# Mutating an antibody Fv against a Mesorhizobium DUF982 protein

The target is a DUF982 domain-containing protein from Mesorhizobium.

Target sequence: MVSLKTAKSGIAFPGDLALLKQVFDRVCVEEGIPVGSEQGERLSVIAMELFSDGEFDEAVLYERLRLYARLQESACPPTISKS

Starting antibody Fv, numbered sequentially along each chain: VH: QVQLPESGPRLVKPSETLSLTCSVSGESISRAGQNWTWIRQHPGKGLEWIGNIFYRRPPSYSPSLKTRLTISIDTSKNQFYLRLNSATAADTAVYYCARMQMIVDSSGLFIMILDVWGQGTTVTVSS VL: DIVMTQSPLSLPVTPGEPASISCRSSQSLLYSDGNNYLDWYLQKPGQSPQLLIYLASNRASGVPDRFSGSGSGTYFTLKISRVEAEDVGVYYCMQSLQILYTFGQGTKVEIK

In silico complex, binder last:
Amino acid sequence: MVSLKTAKSGIAFPGDLALLKQVFDRVCVEEGIPVGSEQGERLSVIAMELFSDGEFDEAVLYERLRLYARLQESACPPTISKS
Amino acid sequence: QVQLPESGPRLVKPSETLSLTCSVSGESISRAGQNWTWIRQHPGKGLEWIGNIFYRRPPSYSPSLKTRLTISIDTSKNQFYLRLNSATAADTAVYYCARMQMIVDSSGLFIMILDVWGQGTTVTVSS
Amino acid sequence: DIVMTQSPLSLPVTPGEPASISCRSSQSLLYSDGNNYLDWYLQKPGQSPQLLIYLASNRASGVPDRFSGSGSGTYFTLKISRVEAEDVGVYYCMQSLQILYTFGQGTKVEIK
């Protein structure tokens, strides 16, 4: 089977988007981050950036996203610029 | 704001190469999360996706055009290109360049959308 | 290729009245994640296309609630509950299920 890494020739297939959502949802549940919250929104942007930069391996995506989620929890809740 | 002007010859003779340039202004073409896209519209018809290129990745092409089609990117000029060999009258169309962007909505759905388009340039293929 | 077929191709409307556009795909757009990969775009005269509806039924940010999308599988509908003069233009459905994203032929909505 073609892996997600080899399937990334310029367009995200629905399987890629679904994988990204599964990883994002899993991290949110595990870290207690509501999806619609400020932390959830920041995390979704990070997930999108990791994926767009070429990180498609599920385990690596999960690990990096979980790390970002925990870093957000340990810091004062910063306000991300909205402009 | 991001703008995508198209440029290139408006009249192409049959069997010659149709070549277009999309100049990206307002952001770097190498920015992550974006696919640079060519779409055309034949007279009296709808939109046809031609292909796209993601920075640092091979292009994706419409299967019906793949044997004649090259899409490329030049990050130093902040431009991407369409080259369609062996043009025929069937290639007469308005050609658009566009940005395909991944976004996420408030419910956590990830989608790809065509959010910025050029004004389009008409290319006529005739003898 | 997934063929997208819109109906009608031309839709004269009276402001204040409802309008409905249908889109049919040659194969199901329902993916195993439960989403239908069908989007609706509007190209107003002299403007770039804009996203109205994504994944069959989700209204894009800033899109008025008079626009709604519905359908599943191979048949989809865009409805405008009360047409306004600014709603004129060409409406396209587009499938994003697989490579070679494909559009419907477009539905030209015009006042009359």

Every structure and every change in binding here is a prediction, not a measurement.

## Design 1: heavy-chain V104D

Heavy-chain V104D scores far below the starting sequence. The valine, in CDR-H3, rests against target S44, while the aspartate version cannot be placed reliably on the target. Partly burying a negative charge is a likely cause.

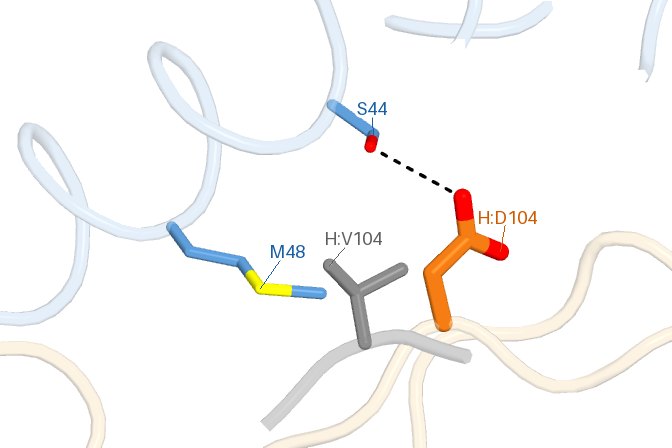
Heavy-chain V104D near target S44 and M48, with the old side chain in gray, the new one in orange and target residues in blue. Each close-up shows one of several predicted models, with close polar atoms joined by dashes; the description keeps to bonds found in a majority of the models.

## Design 2: heavy-chain R57G/F110N

Heavy-chain R57G/F110N is a far poorer predicted binder than the parent sequence. R57 in CDR-H2 touches target F56, and F110 in CDR-H3 sits among target L20, K21, F24, S44 and M48. Without them, no dependable binding mode emerges. A small polar asparagine seems ill suited to that largely hydrophobic patch, though either mutation could be responsible.

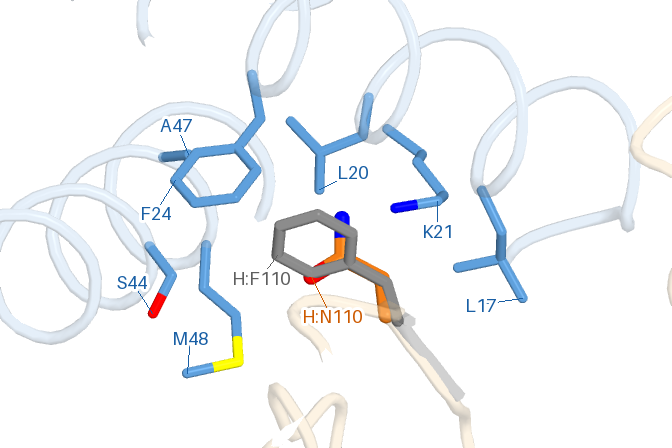
Heavy-chain F110N laid onto the parent's pose, near target L20, K21, F24 and M48.

## Design 3: heavy-chain R57F/G108R

Heavy-chain R57F/G108R ranks far lower. In the parent sequence, R57 meets target F56 and the G108 backbone hydrogen-bonds to target K21. An arginine might repel that lysine or distort CDR-H3, but the modelled complex is too uncertain to tell.

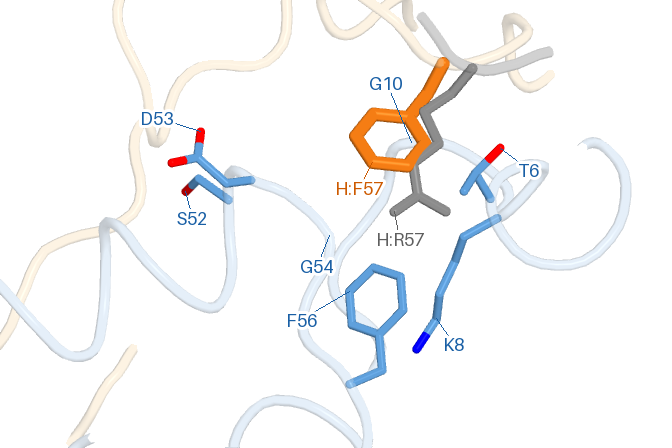
Heavy-chain R57F beside target K8, S52 and F56.

## Design 4: heavy-chain P58E/G108L

Heavy-chain P58E/G108L scores below the parent sequence. Position 58 only grazes the target loop around S9, before and after. L108 gives up glycine's backbone hydrogen bond to target K21 and finds no lasting contact. Among other shifts, heavy-chain F110 loses target M48, so the leucine may unsettle CDR-H3, although its effect is not isolated.

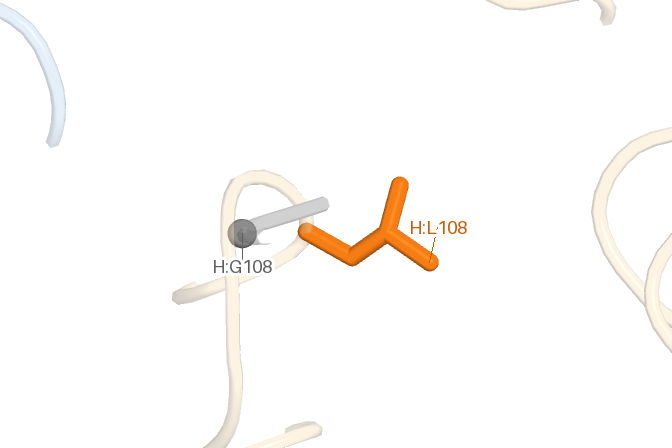
Heavy-chain G108L, with the old binder laid onto the new pose and no target residue close enough to draw.

## Design 5: light-chain Y31A/Y37L

With light-chain Y31A/Y37L, the design ranks far lower. Both CDR-L1 tyrosines lie against target P14, and Y31 also hydrogen-bonds to the backbone of target G15. The mutant has no convincing placement. Aromatic rings stack well on proline, and alanine and leucine probably cannot replace those flat faces.

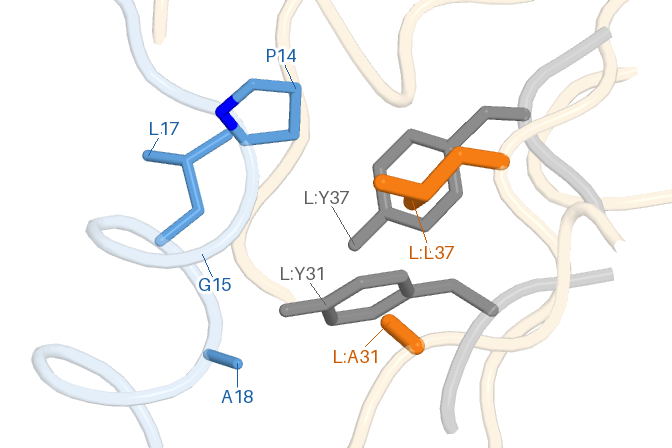
Light-chain Y31A/Y37L near target P14, G15 and A18.

## Design 6: heavy-chain G108E

Heavy-chain G108E is a poorer predicted binder. The glutamate keeps the backbone hydrogen bond to target K21, touches target F24 and adds a hydrogen bond to the backbone of target G36. These contacts do not explain the drop. Perhaps the loop prefers a backbone shape that glycine adopts more easily.

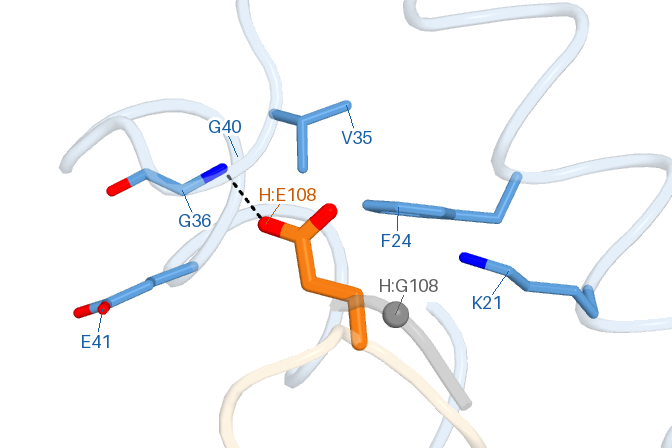
Heavy-chain G108E with target K21, F24 and G36.

## Design 7: heavy-chain L109E and light-chain Y101S

Heavy-chain L109E with light-chain Y101S scores below the parent sequence. Position 109 stays against target K21. Y101, in CDR-L3, touches target I11 and hydrogen-bonds to the backbone of target A12, whereas serine holds neither contact. Heavy-chain M112 also loses target A12. The missing ring looks the likelier cause, but the pair cannot prove it.

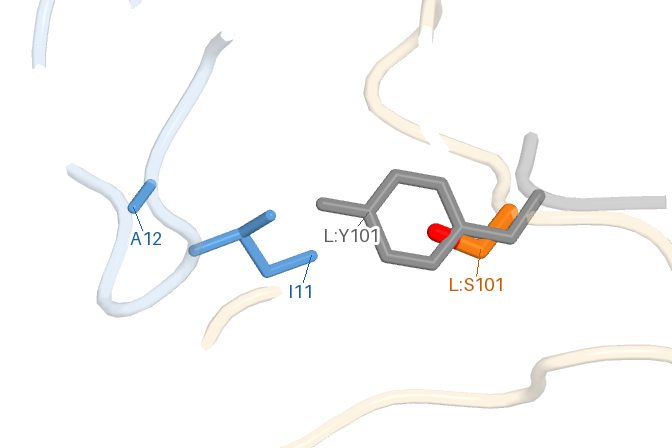
Light-chain Y101S next to target I11 and A12.

## Design 8: heavy-chain F110E

On its own, heavy-chain F110E ranks far lower. A carboxylate replaces the ring nestled among target L20, F24 and M48, and the antibody no longer has a trustworthy pose. This single mutation shows that position 110 matters, presumably because the hydrophobic patch needs a large nonpolar partner.

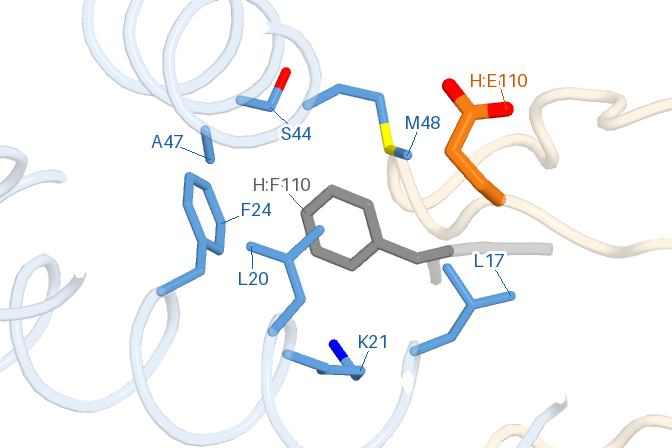
Heavy-chain F110E among target L20, K21, F24, S44 and M48.

## Design 9: heavy-chain S60Y and light-chain Y37L

Heavy-chain S60Y with light-chain Y37L is a much poorer predicted binder. S60 skims target S9, G10 and I11, and Y37 leans on target P14. The new complex is too uncertain to read. Crowding at position 60 or loss of the ring at 37 could be the cause, and design 5 shares the latter.

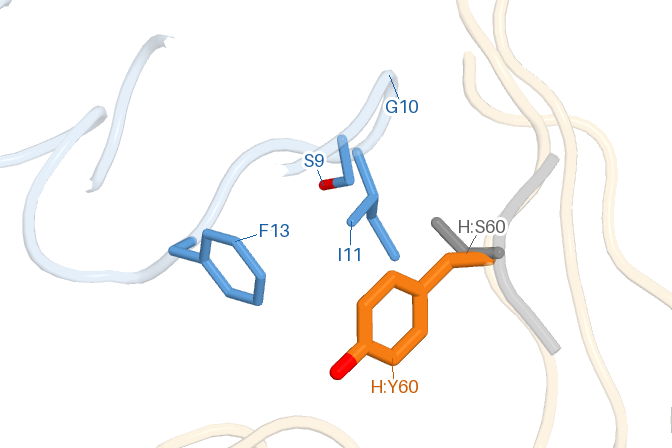
Heavy-chain S60Y beside target S9, G10, I11 and F13.

## Design 10: heavy-chain L109D and light-chain I99V

Heavy-chain L109D with light-chain I99V scores about level with the parent sequence, which stays in place. D109 adds a salt bridge to target K21, and V99 retains isoleucine's contacts with target I11 and F13. Elsewhere, gains and losses may cancel: heavy-chain S60 gains a hydrogen bond to target S9, for example, while heavy-chain N52 loses target I11.

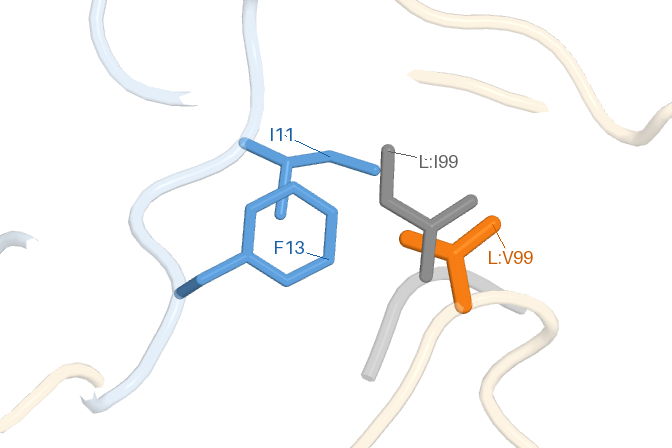
Light-chain I99V against target I11 and F13.

## Design 11: heavy-chain S106L/G108Q

Heavy-chain S106L/G108Q ranks lower. Position 106 loses its faint contact with target G36, while Q108 keeps the backbone hydrogen bond to target K21 and reaches target F24. The contacts offer little explanation, but every design replacing G108 has fallen, consistent with a structural role for glycine.

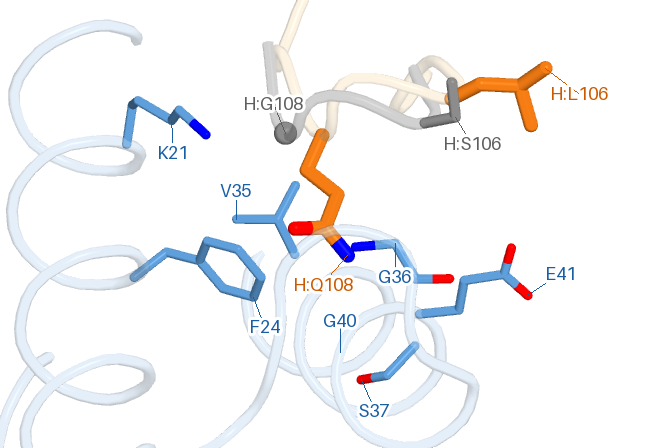
Heavy-chain S106L/G108Q near target K21, F24 and G36.

## Design 12: heavy-chain V104M

Heavy-chain V104M scores above the parent sequence and is carried forward. Valine touches only target S44, while the longer methionine also reaches target F24. Extra nonpolar coverage plausibly explains the gain and fits the poor result for aspartate here. Heavy-chain S60 also gains a hydrogen bond to target S9. Heavy-chain G108 loses its bond to target K21, suggesting that this bond is not what makes the glycine valuable.

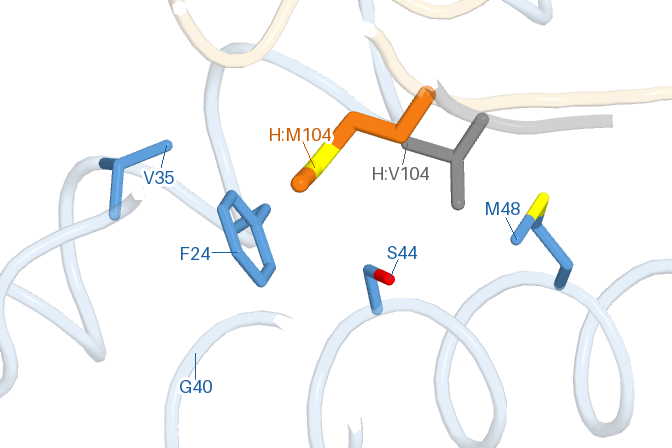
Heavy-chain V104M with target F24, S44 and M48.

## Design 13: heavy-chain P58E and light-chain I99L

Adding heavy-chain P58E and light-chain I99L gives a better predicted binder, and both join the parent sequence. Where proline only brushes target A7, K8 and S9, E58 forms a backbone-to-backbone hydrogen bond with target K8. Proline is rigid and lacks an amide hydrogen, so freeing the backbone may matter more than adding charge. L99 keeps target F13 but lets go of target I11.

Neither mutation can take sole credit. Still, P58E also appears in design 4, which makes G108L the stronger suspect there.

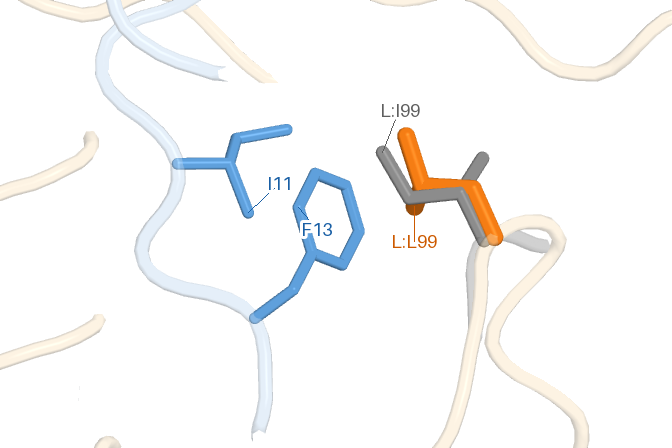
Light-chain I99L next to target I11 and F13.

## Design 14: heavy-chain F54M/L109Q

Heavy-chain F54M/L109Q ranks higher and becomes the parent sequence. M54 keeps phenylalanine's contact with target G10 but not target S52, and Q109 touches target K21 more lightly than leucine does. The gains lie elsewhere in the heavy chain: N35 meets target G10, and R57 and S60 gain hydrogen bonds to target S9. A flexible methionine may let that target loop settle closer, though the two mutations are not tested separately.

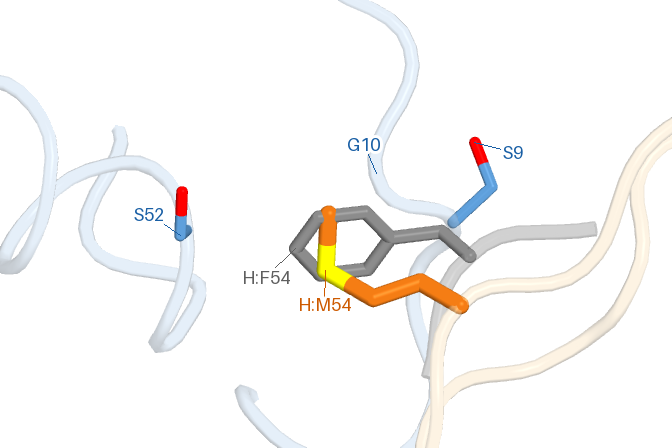
Heavy-chain F54M beside target S9, G10 and S52.

## Design 15: heavy-chain R57Y

Heavy-chain R57Y ranks about the same and is not kept. Arginine now hydrogen-bonds to the backbone of target K8, S9 and S52. Tyrosine instead lies along target K8, S9 and G10 and bonds to the backbone of target S52 and G54. One set of interactions seems roughly to replace the other.

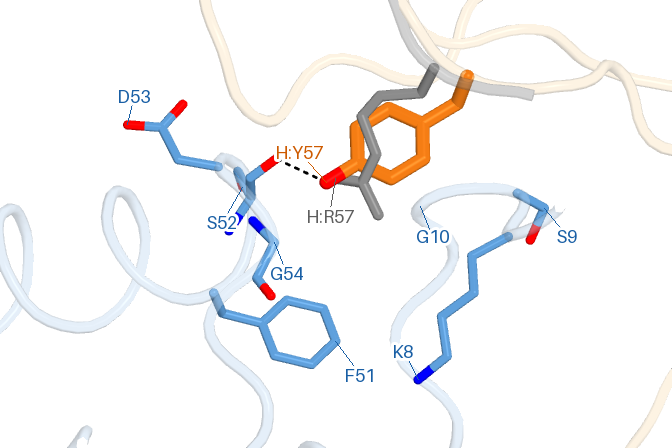
Heavy-chain R57Y with target K8, S9, G10, S52 and G54.

## Design 16: heavy-chain F110I

Heavy-chain F110I scores far below the parent sequence. Phenylalanine spans target L17, L20, K21, F24, S44 and M48, of which isoleucine retains only L20 and K21. Being hydrophobic is apparently not enough: bridging these helical segments seems to take the ring's breadth and reach.

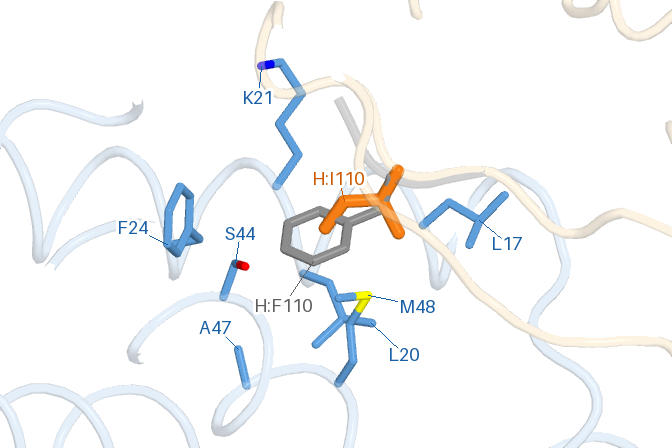
Heavy-chain F110I among target L20, K21, F24, S44 and M48.

## Design 17: light-chain Y101F

Light-chain Y101F is a comparable predicted binder, leaving the parent sequence unchanged. Phenylalanine preserves tyrosine's contact with target I11 and adds target F13, while heavy-chain M112 loses target I11. Together with the serine in design 7, this suggests that the ring matters more than its hydroxyl.

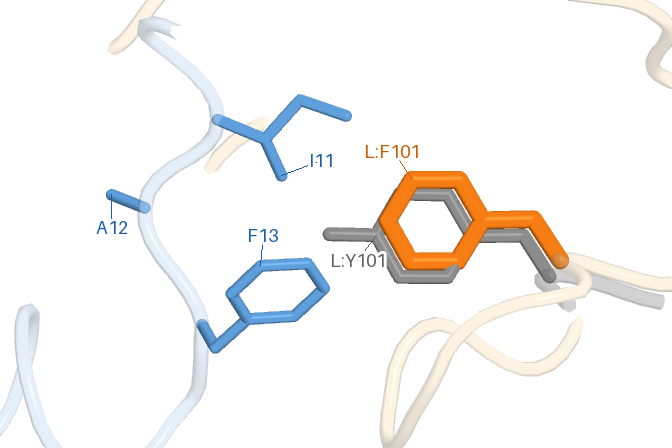
Light-chain Y101F near target I11, A12 and F13.

## Design 18: heavy-chain N52F/F110I

Heavy-chain N52F/F110I ranks far lower. Position 52 trades target I11 for target G10 and A12, and I110 again misses target F24, S44 and M48. F110I alone produces a large drop, so N52F fails to rescue it, but its own effect is unknown.

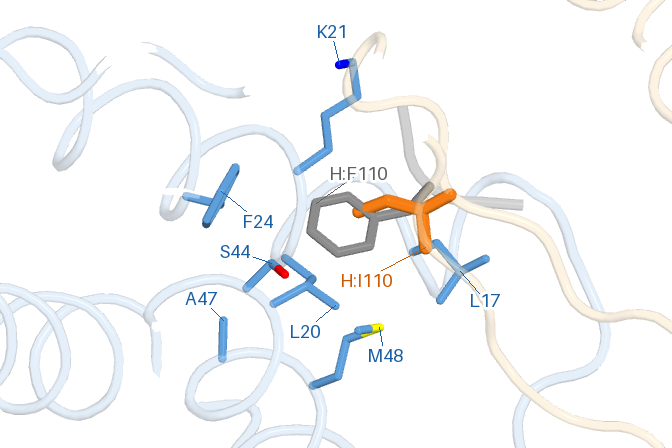
Heavy-chain F110I with target L17, L20, K21, F24 and M48.

## The final sequence

The best is design 14, which carries heavy-chain F54M/P58E/V104M/L109Q and light-chain I99L. It is a far better predicted binder than the starting sequence, and its interface is modelled with confidence.

Final sequence: VH: QVQLPESGPRLVKPSETLSLTCSVSGESISRAGQNWTWIRQHPGKGLEWIGNIMYRREPSYSPSLKTRLTISIDTSKNQFYLRLNSATAADTAVYYCARMQMIMDSSGQFIMILDVWGQGTTVTVSS VL: DIVMTQSPLSLPVTPGEPASISCRSSQSLLYSDGNNYLDWYLQKPGQSPQLLIYLASNRASGVPDRFSGSGSGTYFTLKISRVEAEDVGVYYCMQSLQLLYTFGQGTKVEIK

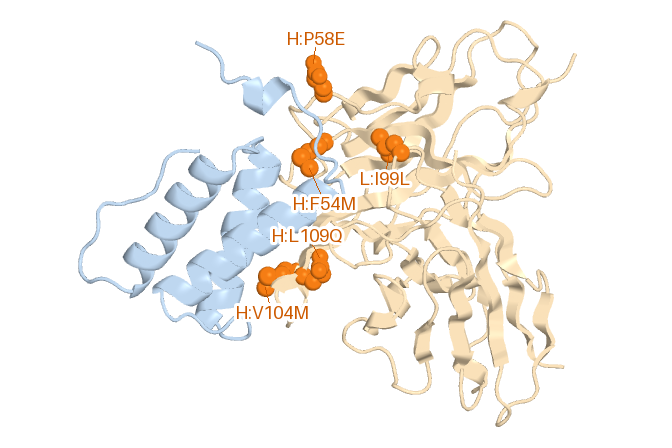
The whole final complex, with the target in pale blue, the binder in pale orange and side chains that differ from the start as orange spheres.

## What this target wants from a binder

The predictions favor large nonpolar side chains over the helical patch formed by target L17, L20, F24, M48 and F51. Heavy-chain F110 is the anchor, with M102 and M104 extending the coverage. Single mutations support an aromatic ring at 110 and a long hydrophobic side chain at 104.

Along target K8 to G15, they favor hydrogen bonds at one end and nonpolar contact at the other. Heavy-chain N35, R57 and S60 supply the bonds, mostly to the target backbone. Light-chain Y101 and L99 cover target I11 and F13, and light-chain Y31 and Y37 meet target P14. Tyrosine is tolerated at heavy-chain 57 and phenylalanine at light-chain 101, and heavy-chain 109 appears to accept polar residues.

The predictions argue against shrinking or charging heavy-chain F110, placing aspartate at heavy-chain 104, or replacing heavy-chain G108, even when that adds contacts. Removing the light-chain rings also looks costly, although that evidence comes only from paired mutations.